The target is Cas2, a CRISPR-associated endoribonuclease from Bacillota. The site is a helical stretch and the loop that follows it, a surface mixing hydrophobic and charged side chains. The binder is an antibody Fv, with its heavy chain (HC) and light chain (LC) each numbered sequentially. All structures and binding effects here are computed, not measured.

Target sequence: MKHFIITYDIKDDKRRSAIYKTLRNYAIPVQLSVFEACLKEENYIMLRYKLERLMRKNEDSIIFYRQCSRCEEDIIRLGASPEPFSDGIYIV

Starting design: VH: QVQLQQSGPRLVRPSQTLSLTCAISGDSISSADQARSWIRQSPSRGLEWLGKTFPLFEGENDYAVSVKSRITVNPDTSRNQFTLQLNSVTPEDTALYYCARSKFSSGDFEIWGQGTLVTVSS VL: QSALTQPASVSGSPGQSITISCTGTSSDSLDNHDVSWYQQHPDKAPKVLLYENNGRYSGVSSRFSGSKSGNTASLTISGLQAEDQADYHCSSLSYDELHVFGGGTKLTVL

Structure prediction before any mutation:
């Protein structure tokens, strides 16, 4: 399982909505343009394929920040941030 | 050494279903990072990609818009092969058909079958 | 038909360099996609030469090189040899059609 923080900056409203909808199938929204995911390797590959099909590489940006397993326990959440994996429920 | 070996009929009547098989040797169809494609070639249209299957993700198959309503590509893991079914064929479907392997997300077809010339006519 | 435009034919003499172009459309620019190149001899299946614009597959001669600038990709063959006489195809992903090929270029070695 790989743990990611996924951020995006999409210039077009329709593309942004499609990318958001796609991310909801693989990850938990934690802020407006930020998702957190815990993915098996094959699902990470499929998610990347789907996002690359939707984005325009010359104007859009999507960043996957890989989190090490040691660092996951150190995440500090201030305010109304959800607790994405606290129930042991994982997105595959 | 990886090889793709094609089989299927060479003549199909209009309105019938074109069925082709691609058998894989030296490789497993169940590789997680690969897709399996069908491509055809005709003098009037050149090379034309038809569709692909992701063997571990059957619900995620992709098909060309021009044939999407008529095409099915299926993996058969027990026989280490995959198939093309193209329904309701017309003479415009006459072409040289290839199977091919690609990386999951790439547009490059790294290994090709030998080709099967299929004629659609009465 | 073809979303990628290639010249119908090119020719060159042995030892020369030639370049084959591949151009996307205004709505689906190659700026957004990696380009692959294939060689096809008569009565043979295409054989992949280049991936990701300029990466060579194993066993492909260093005489084959690729580049891409904006909406145009190029295949360059240096030190042209008689066996290079073949059809050449470019290919890329596409937003609308998923995978597209150029119309092909017939290379004649004089």

The target's helix runs from acidic E41 and E42, past I45, M46 and Y49, to R53, and the loop carries M55, R56, K57 and N58. Each variant is made from the best design so far, the incumbent, and compared with it.

The first variant makes LC Y95R. The tyrosine lies against target R53, M55 and R56 and hydrogen-bonds to the M55 backbone. Predicted binding after this change is reduced, and the starting design stays. The variant cannot be placed reliably on the target, but a positive charge would plausibly be unwelcome between two target arginines.

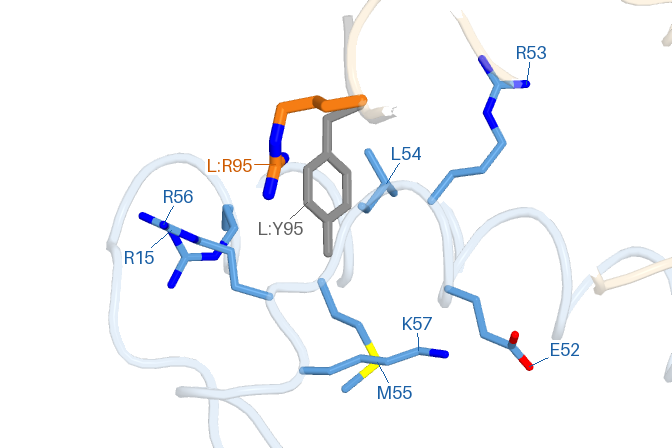
LC Y95R near target R53, M55 and R56, with the old side chain gray, the new one orange and target residues blue. Dashes in these pictures mark polar contacts in a single prediction; some don't hold up in repeat predictions, and the text doesn't count them.

Next, HC F54L is paired with LC D31N. The phenylalanine rests on target M46 and Y49, while the aspartate only grazes target N58. The computed outcome is a much less stable complex, and neither change is kept. No dependable structure emerges. Losing the ring is the likelier cause, given its closer contact, but the pairing leaves that unproven.

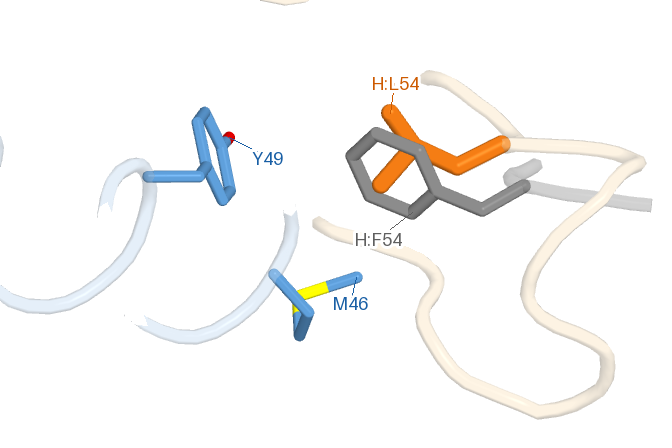
HC F54L beside target M46 and Y49.

HC F57K replaces a ring in CDR-H2 that sits against target E42 and M46. The model says this greatly weakens the interface, so the incumbent stands. There is no trustworthy pose to inspect. Although lysine could in principle pair with E42, a flexible, charged chain may be a poor substitute for a flat ring over M46.

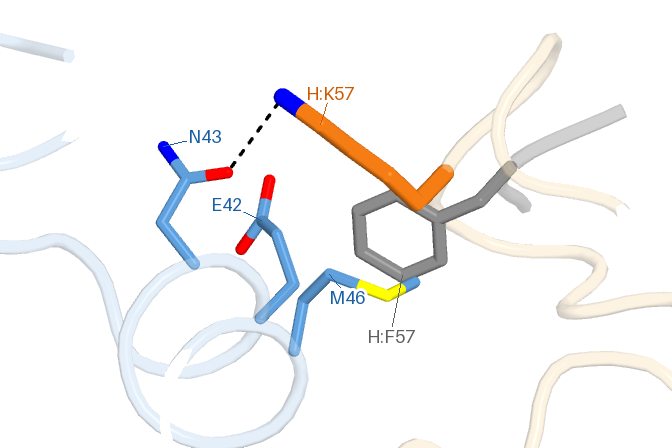
HC F57K beside target E42, N43 and M46.

HC F104I alters a CDR-H3 residue touching target I45, M46 and Y49. Built into the incumbent, it is predicted to tighten binding, and it is carried forward. Isoleucine keeps I45 and Y49 but gives up M46. Elsewhere, HC D33 now meets target I45, and LC Y95 stops packing against target M55. The smaller, branched side chain may let the heavy chain settle more comfortably on the helix.

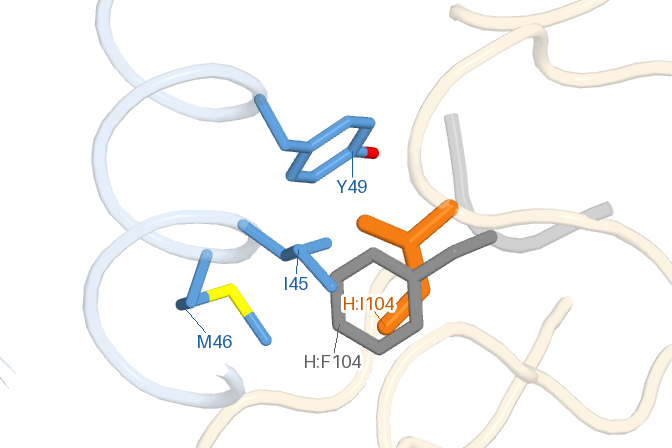
HC F104I with target I45, M46 and Y49.

HC F57H and LC Y95H come together. In the incumbent, HC F57 touches target E42, N43 and M46, while LC Y95 leans on target R56 and hydrogen-bonds to the M55 backbone. Predicted binding after the pair is improved, and both join the incumbent. HC H57 stays against E42 and M46 and adds a hydrogen bond to the E42 backbone. LC H95 still leans on R56 and hydrogen-bonds to it and to the backbones of target R53 and M55, while LC L93 reaches target Y49. Compact rings with polar nitrogens seem to suit these spots, though neither change can be credited alone.

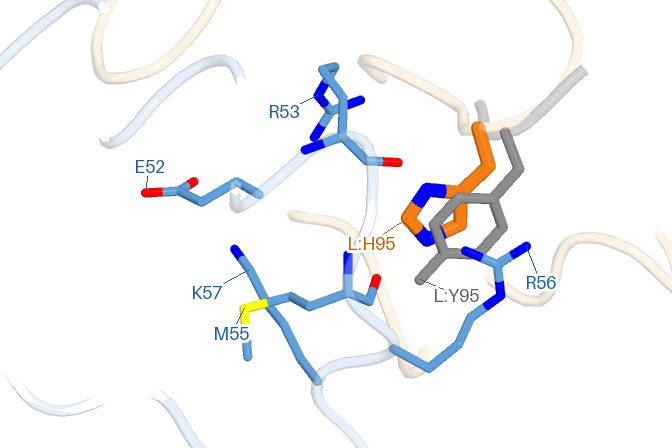
LC Y95H among target R53, M55 and R56.

LC N32F changes a CDR-L1 asparagine that rests on target R56 and hydrogen-bonds to the backbones of K57 and N58. The modelled outcome is a less stable complex, so the asparagine stays. Phenylalanine touches R56 and N58, with a main-chain hydrogen bond to K57, but LC H95 loses both its packing and its hydrogen bond with R56. The bulky ring probably disturbs how its neighbour meets the loop.

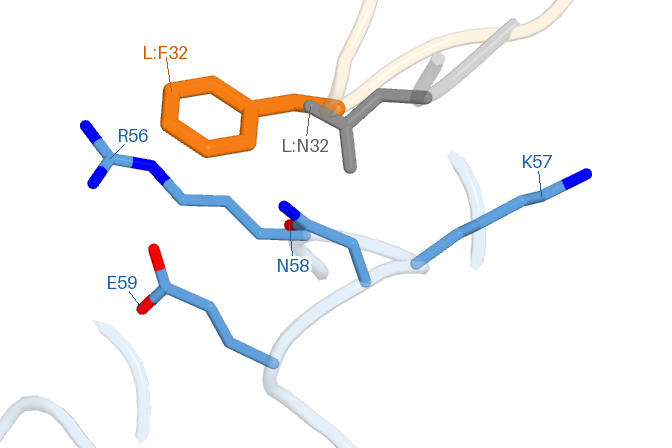
LC N32F beside target R56, K57 and N58.

HC D33M and HC I104Y replace two residues that touch target I45, the isoleucine also touching Y49. The model says the pair weakens the interface severely, and both are dropped. HC M33 spreads over target E41, E42 and I45, while HC Y104 meets only M46. New contacts appear, including a salt bridge from HC D62 to target R53, but HC H57 loses its bond to the E42 backbone and LC L93 leaves Y49. Tyrosine may fit poorly where isoleucine sat, although the methionine could also drive this rearrangement.

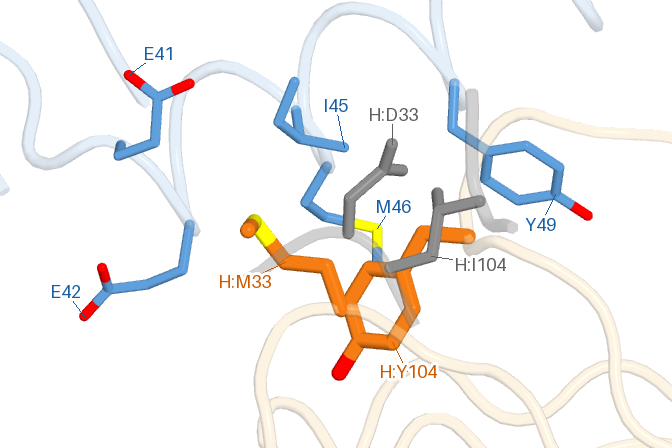
HC I104Y and HC D33M with target E41, E42, I45, M46 and Y49.

HC A32K lengthens a small CDR-H1 residue lying against target E42. Introduced into the incumbent, it is expected to leave binding about the same, and it is not adopted. Lysine touches both E41 and E42 on the target, yet no salt bridge appears. Water may screen the charges at this end of the site.

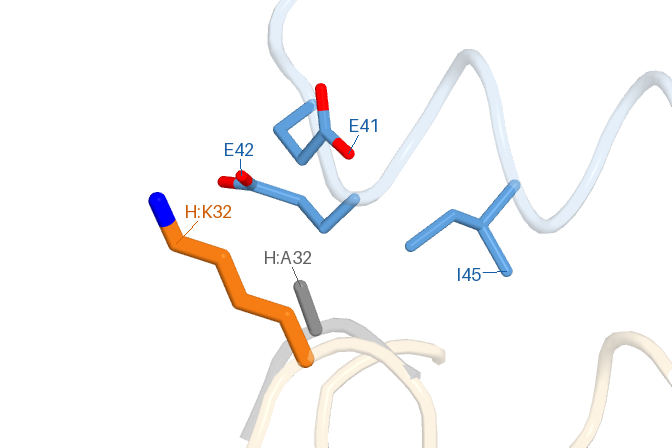
HC A32K near target E41, E42 and I45.

LC N32D returns to the asparagine that meets target R56 and the backbones of K57 and N58. Predicted binding afterwards is essentially unchanged, and the incumbent remains. Aspartate lies against R56 and K57 and keeps the K57 backbone bond, though not the one to N58. Its similar size and a charge suited to this basic loop may offset that loss.

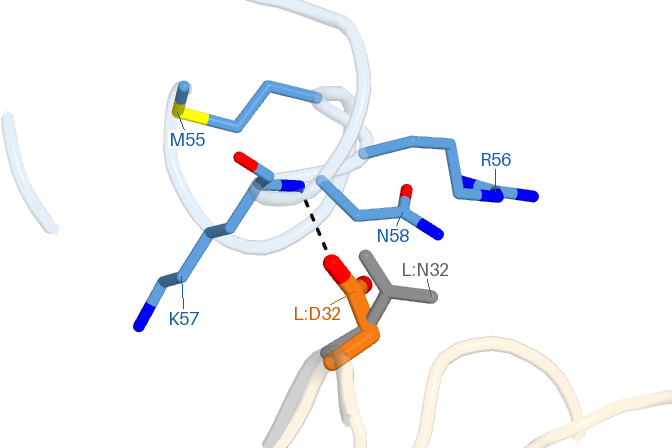
LC N32D beside target R56, K57 and N58.

HC F54W enlarges the ring that rests on target M46 and Y49. The computed outcome is a strongly destabilized complex, so phenylalanine is retained. Without a reliable pose, contacts cannot explain the result. Tryptophan may simply be too large, and the earlier leucine variant, despite its second change, is consistent with a spot closely fitted to phenylalanine.

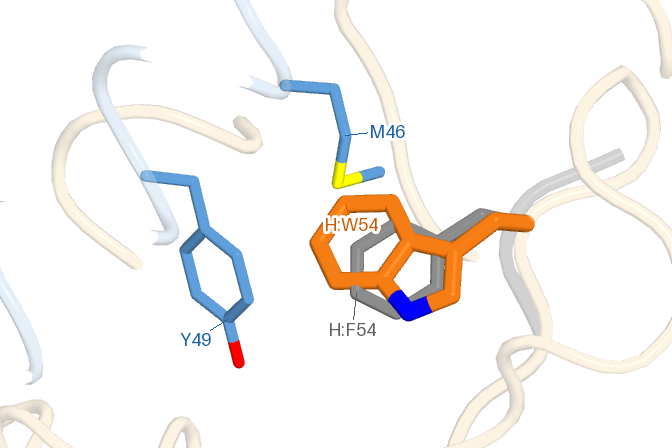
HC F54W laid onto the incumbent's pose, with target M46 and Y49.

HC S105L changes a CDR-H3 serine that, in the incumbent, only brushes target E52. The model says this greatly strengthens the interface, and the variant becomes the incumbent. Leucine nestles against target I45, R48 and Y49. HC A32 gains contact with target E41 and HC D62 packs against Y49, while HC D33 eases off I45 and LC L93 off Y49. The likely reason for the gain is that leucine covers nonpolar surface the serine left open, perhaps including the stem of R48.

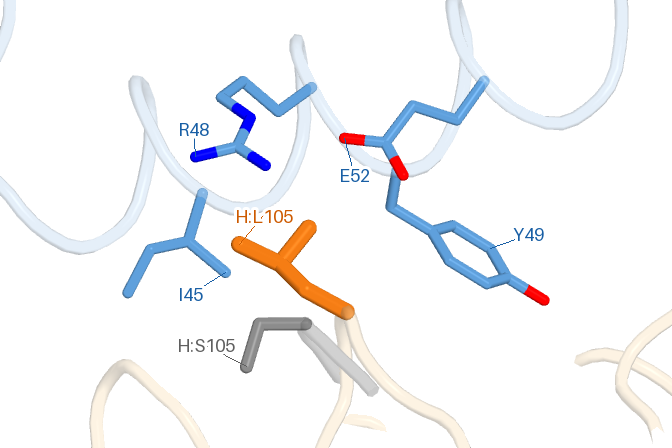
HC S105L with target I45, R48, Y49 and E52.

LC H95W replaces the histidine that lies on target R56 and hydrogen-bonds to it and to the M55 backbone. Placed in the incumbent, the change roughly preserves predicted binding, and histidine stays. Tryptophan keeps the packing and the backbone bond but lacks the bond to R56. Its broader ring may make up the difference.

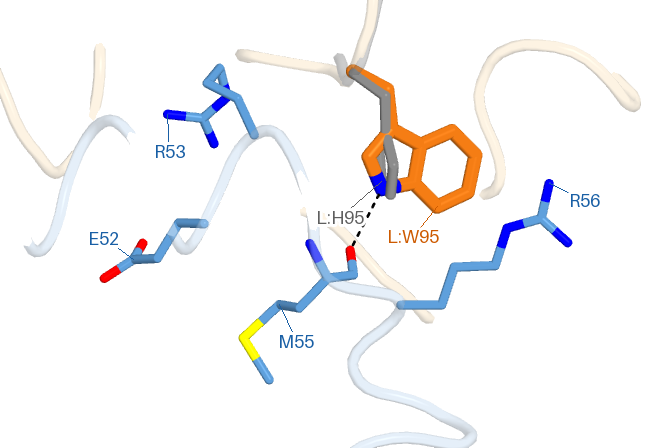
LC H95W among target R53, M55 and R56.

HC D33S shortens a residue now in only glancing contact with target I45. Predicted binding after the change is about the same, so it is not carried forward. Serine also just skims I45, which suggests that the aspartate's charge contributes little here.

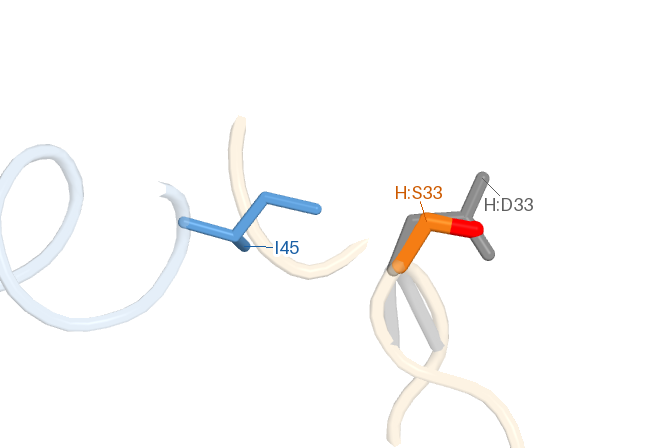
HC D33S next to target I45.

HC L105H puts a polar ring in place of the leucine on target I45, R48 and Y49. The modelled outcome is a far less stable complex, and leucine is kept. Histidine scarcely reaches target R48, Y49 and E52. Further along, HC A32, L56 and H57 lose their packing with target E41, E42 and N43, respectively. Hydrophobic contact at this position appears to help seat the heavy chain along the helix.

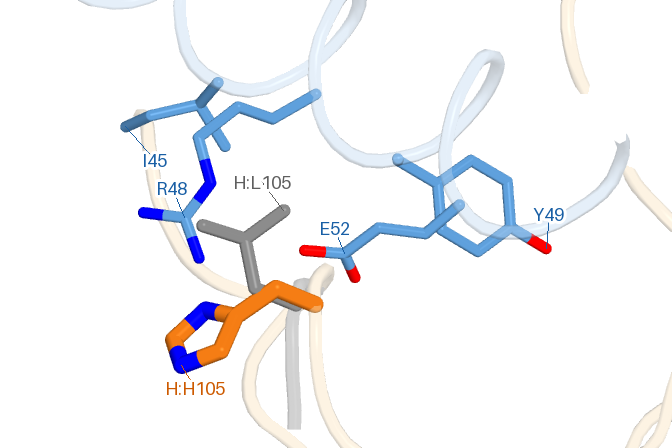
HC L105H with target I45, R48, Y49 and E52.

LC L98Q alters a CDR-L3 leucine that lightly touches target Y49 and R53. The model says it weakens the interface, and the incumbent holds. Glutamine makes no lasting target contact. LC E97 picks up R53, but HC D62 stops packing against Y49. These small shifts explain little, though leucine may help support the residues around Y49.

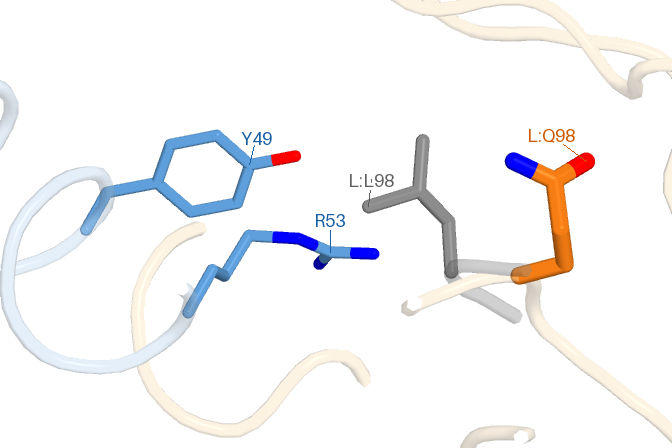
LC L98Q near target Y49 and R53.

The best design overall carries HC F57H, F104I and S105L with LC Y95H. It is predicted to bind far better than the start, and its interface is modelled with confidence.

Final design: VH: QVQLQQSGPRLVRPSQTLSLTCAISGDSISSADQARSWIRQSPSRGLEWLGKTFPLHEGENDYAVSVKSRITVNPDTSRNQFTLQLNSVTPEDTALYYCARSKILSGDFEIWGQGTLVTVSS VL: QSALTQPASVSGSPGQSITISCTGTSSDSLDNHDVSWYQQHPDKAPKVLLYENNGRYSGVSSRFSGSKSGNTASLTISGLQAEDQADYHCSSLSHDELHVFGGGTKLTVL

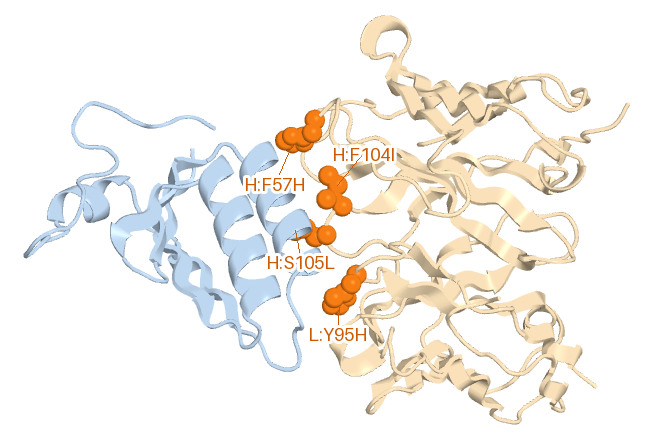
The whole final complex, with the target pale blue, the binder pale orange and the side chains that differ from the start as orange spheres.

Against this target, the predictions favor closely fitted hydrophobic side chains over I45, M46 and Y49: phenylalanine at HC 54, isoleucine at HC 104 and, especially, leucine at HC 105. Polar contacts surround this core in the model, with HC K52 and D62 hydrogen-bonding to target Y49 and HC E60 pairing with target K50, although those three binder residues are never varied.

On either side, they favor rings that can also hydrogen-bond to the target's backbone. Histidines at HC 57 and LC 95 help as a pair, and tryptophan serves about as well at LC 95. LC 32 suits a small polar residue, asparagine or aspartate, and LC 98 prefers leucine to glutamine. Lysine at HC 32 and serine at HC 33 are tolerated without gain.

The predictions argue against lysine at HC 57, arginine at LC 95, tryptophan at HC 54, phenylalanine at LC 32, and polar serine or histidine at HC 105. They also disfavor HC F54L with LC D31N, and HC D33M with HC I104Y, each judged only as a pair.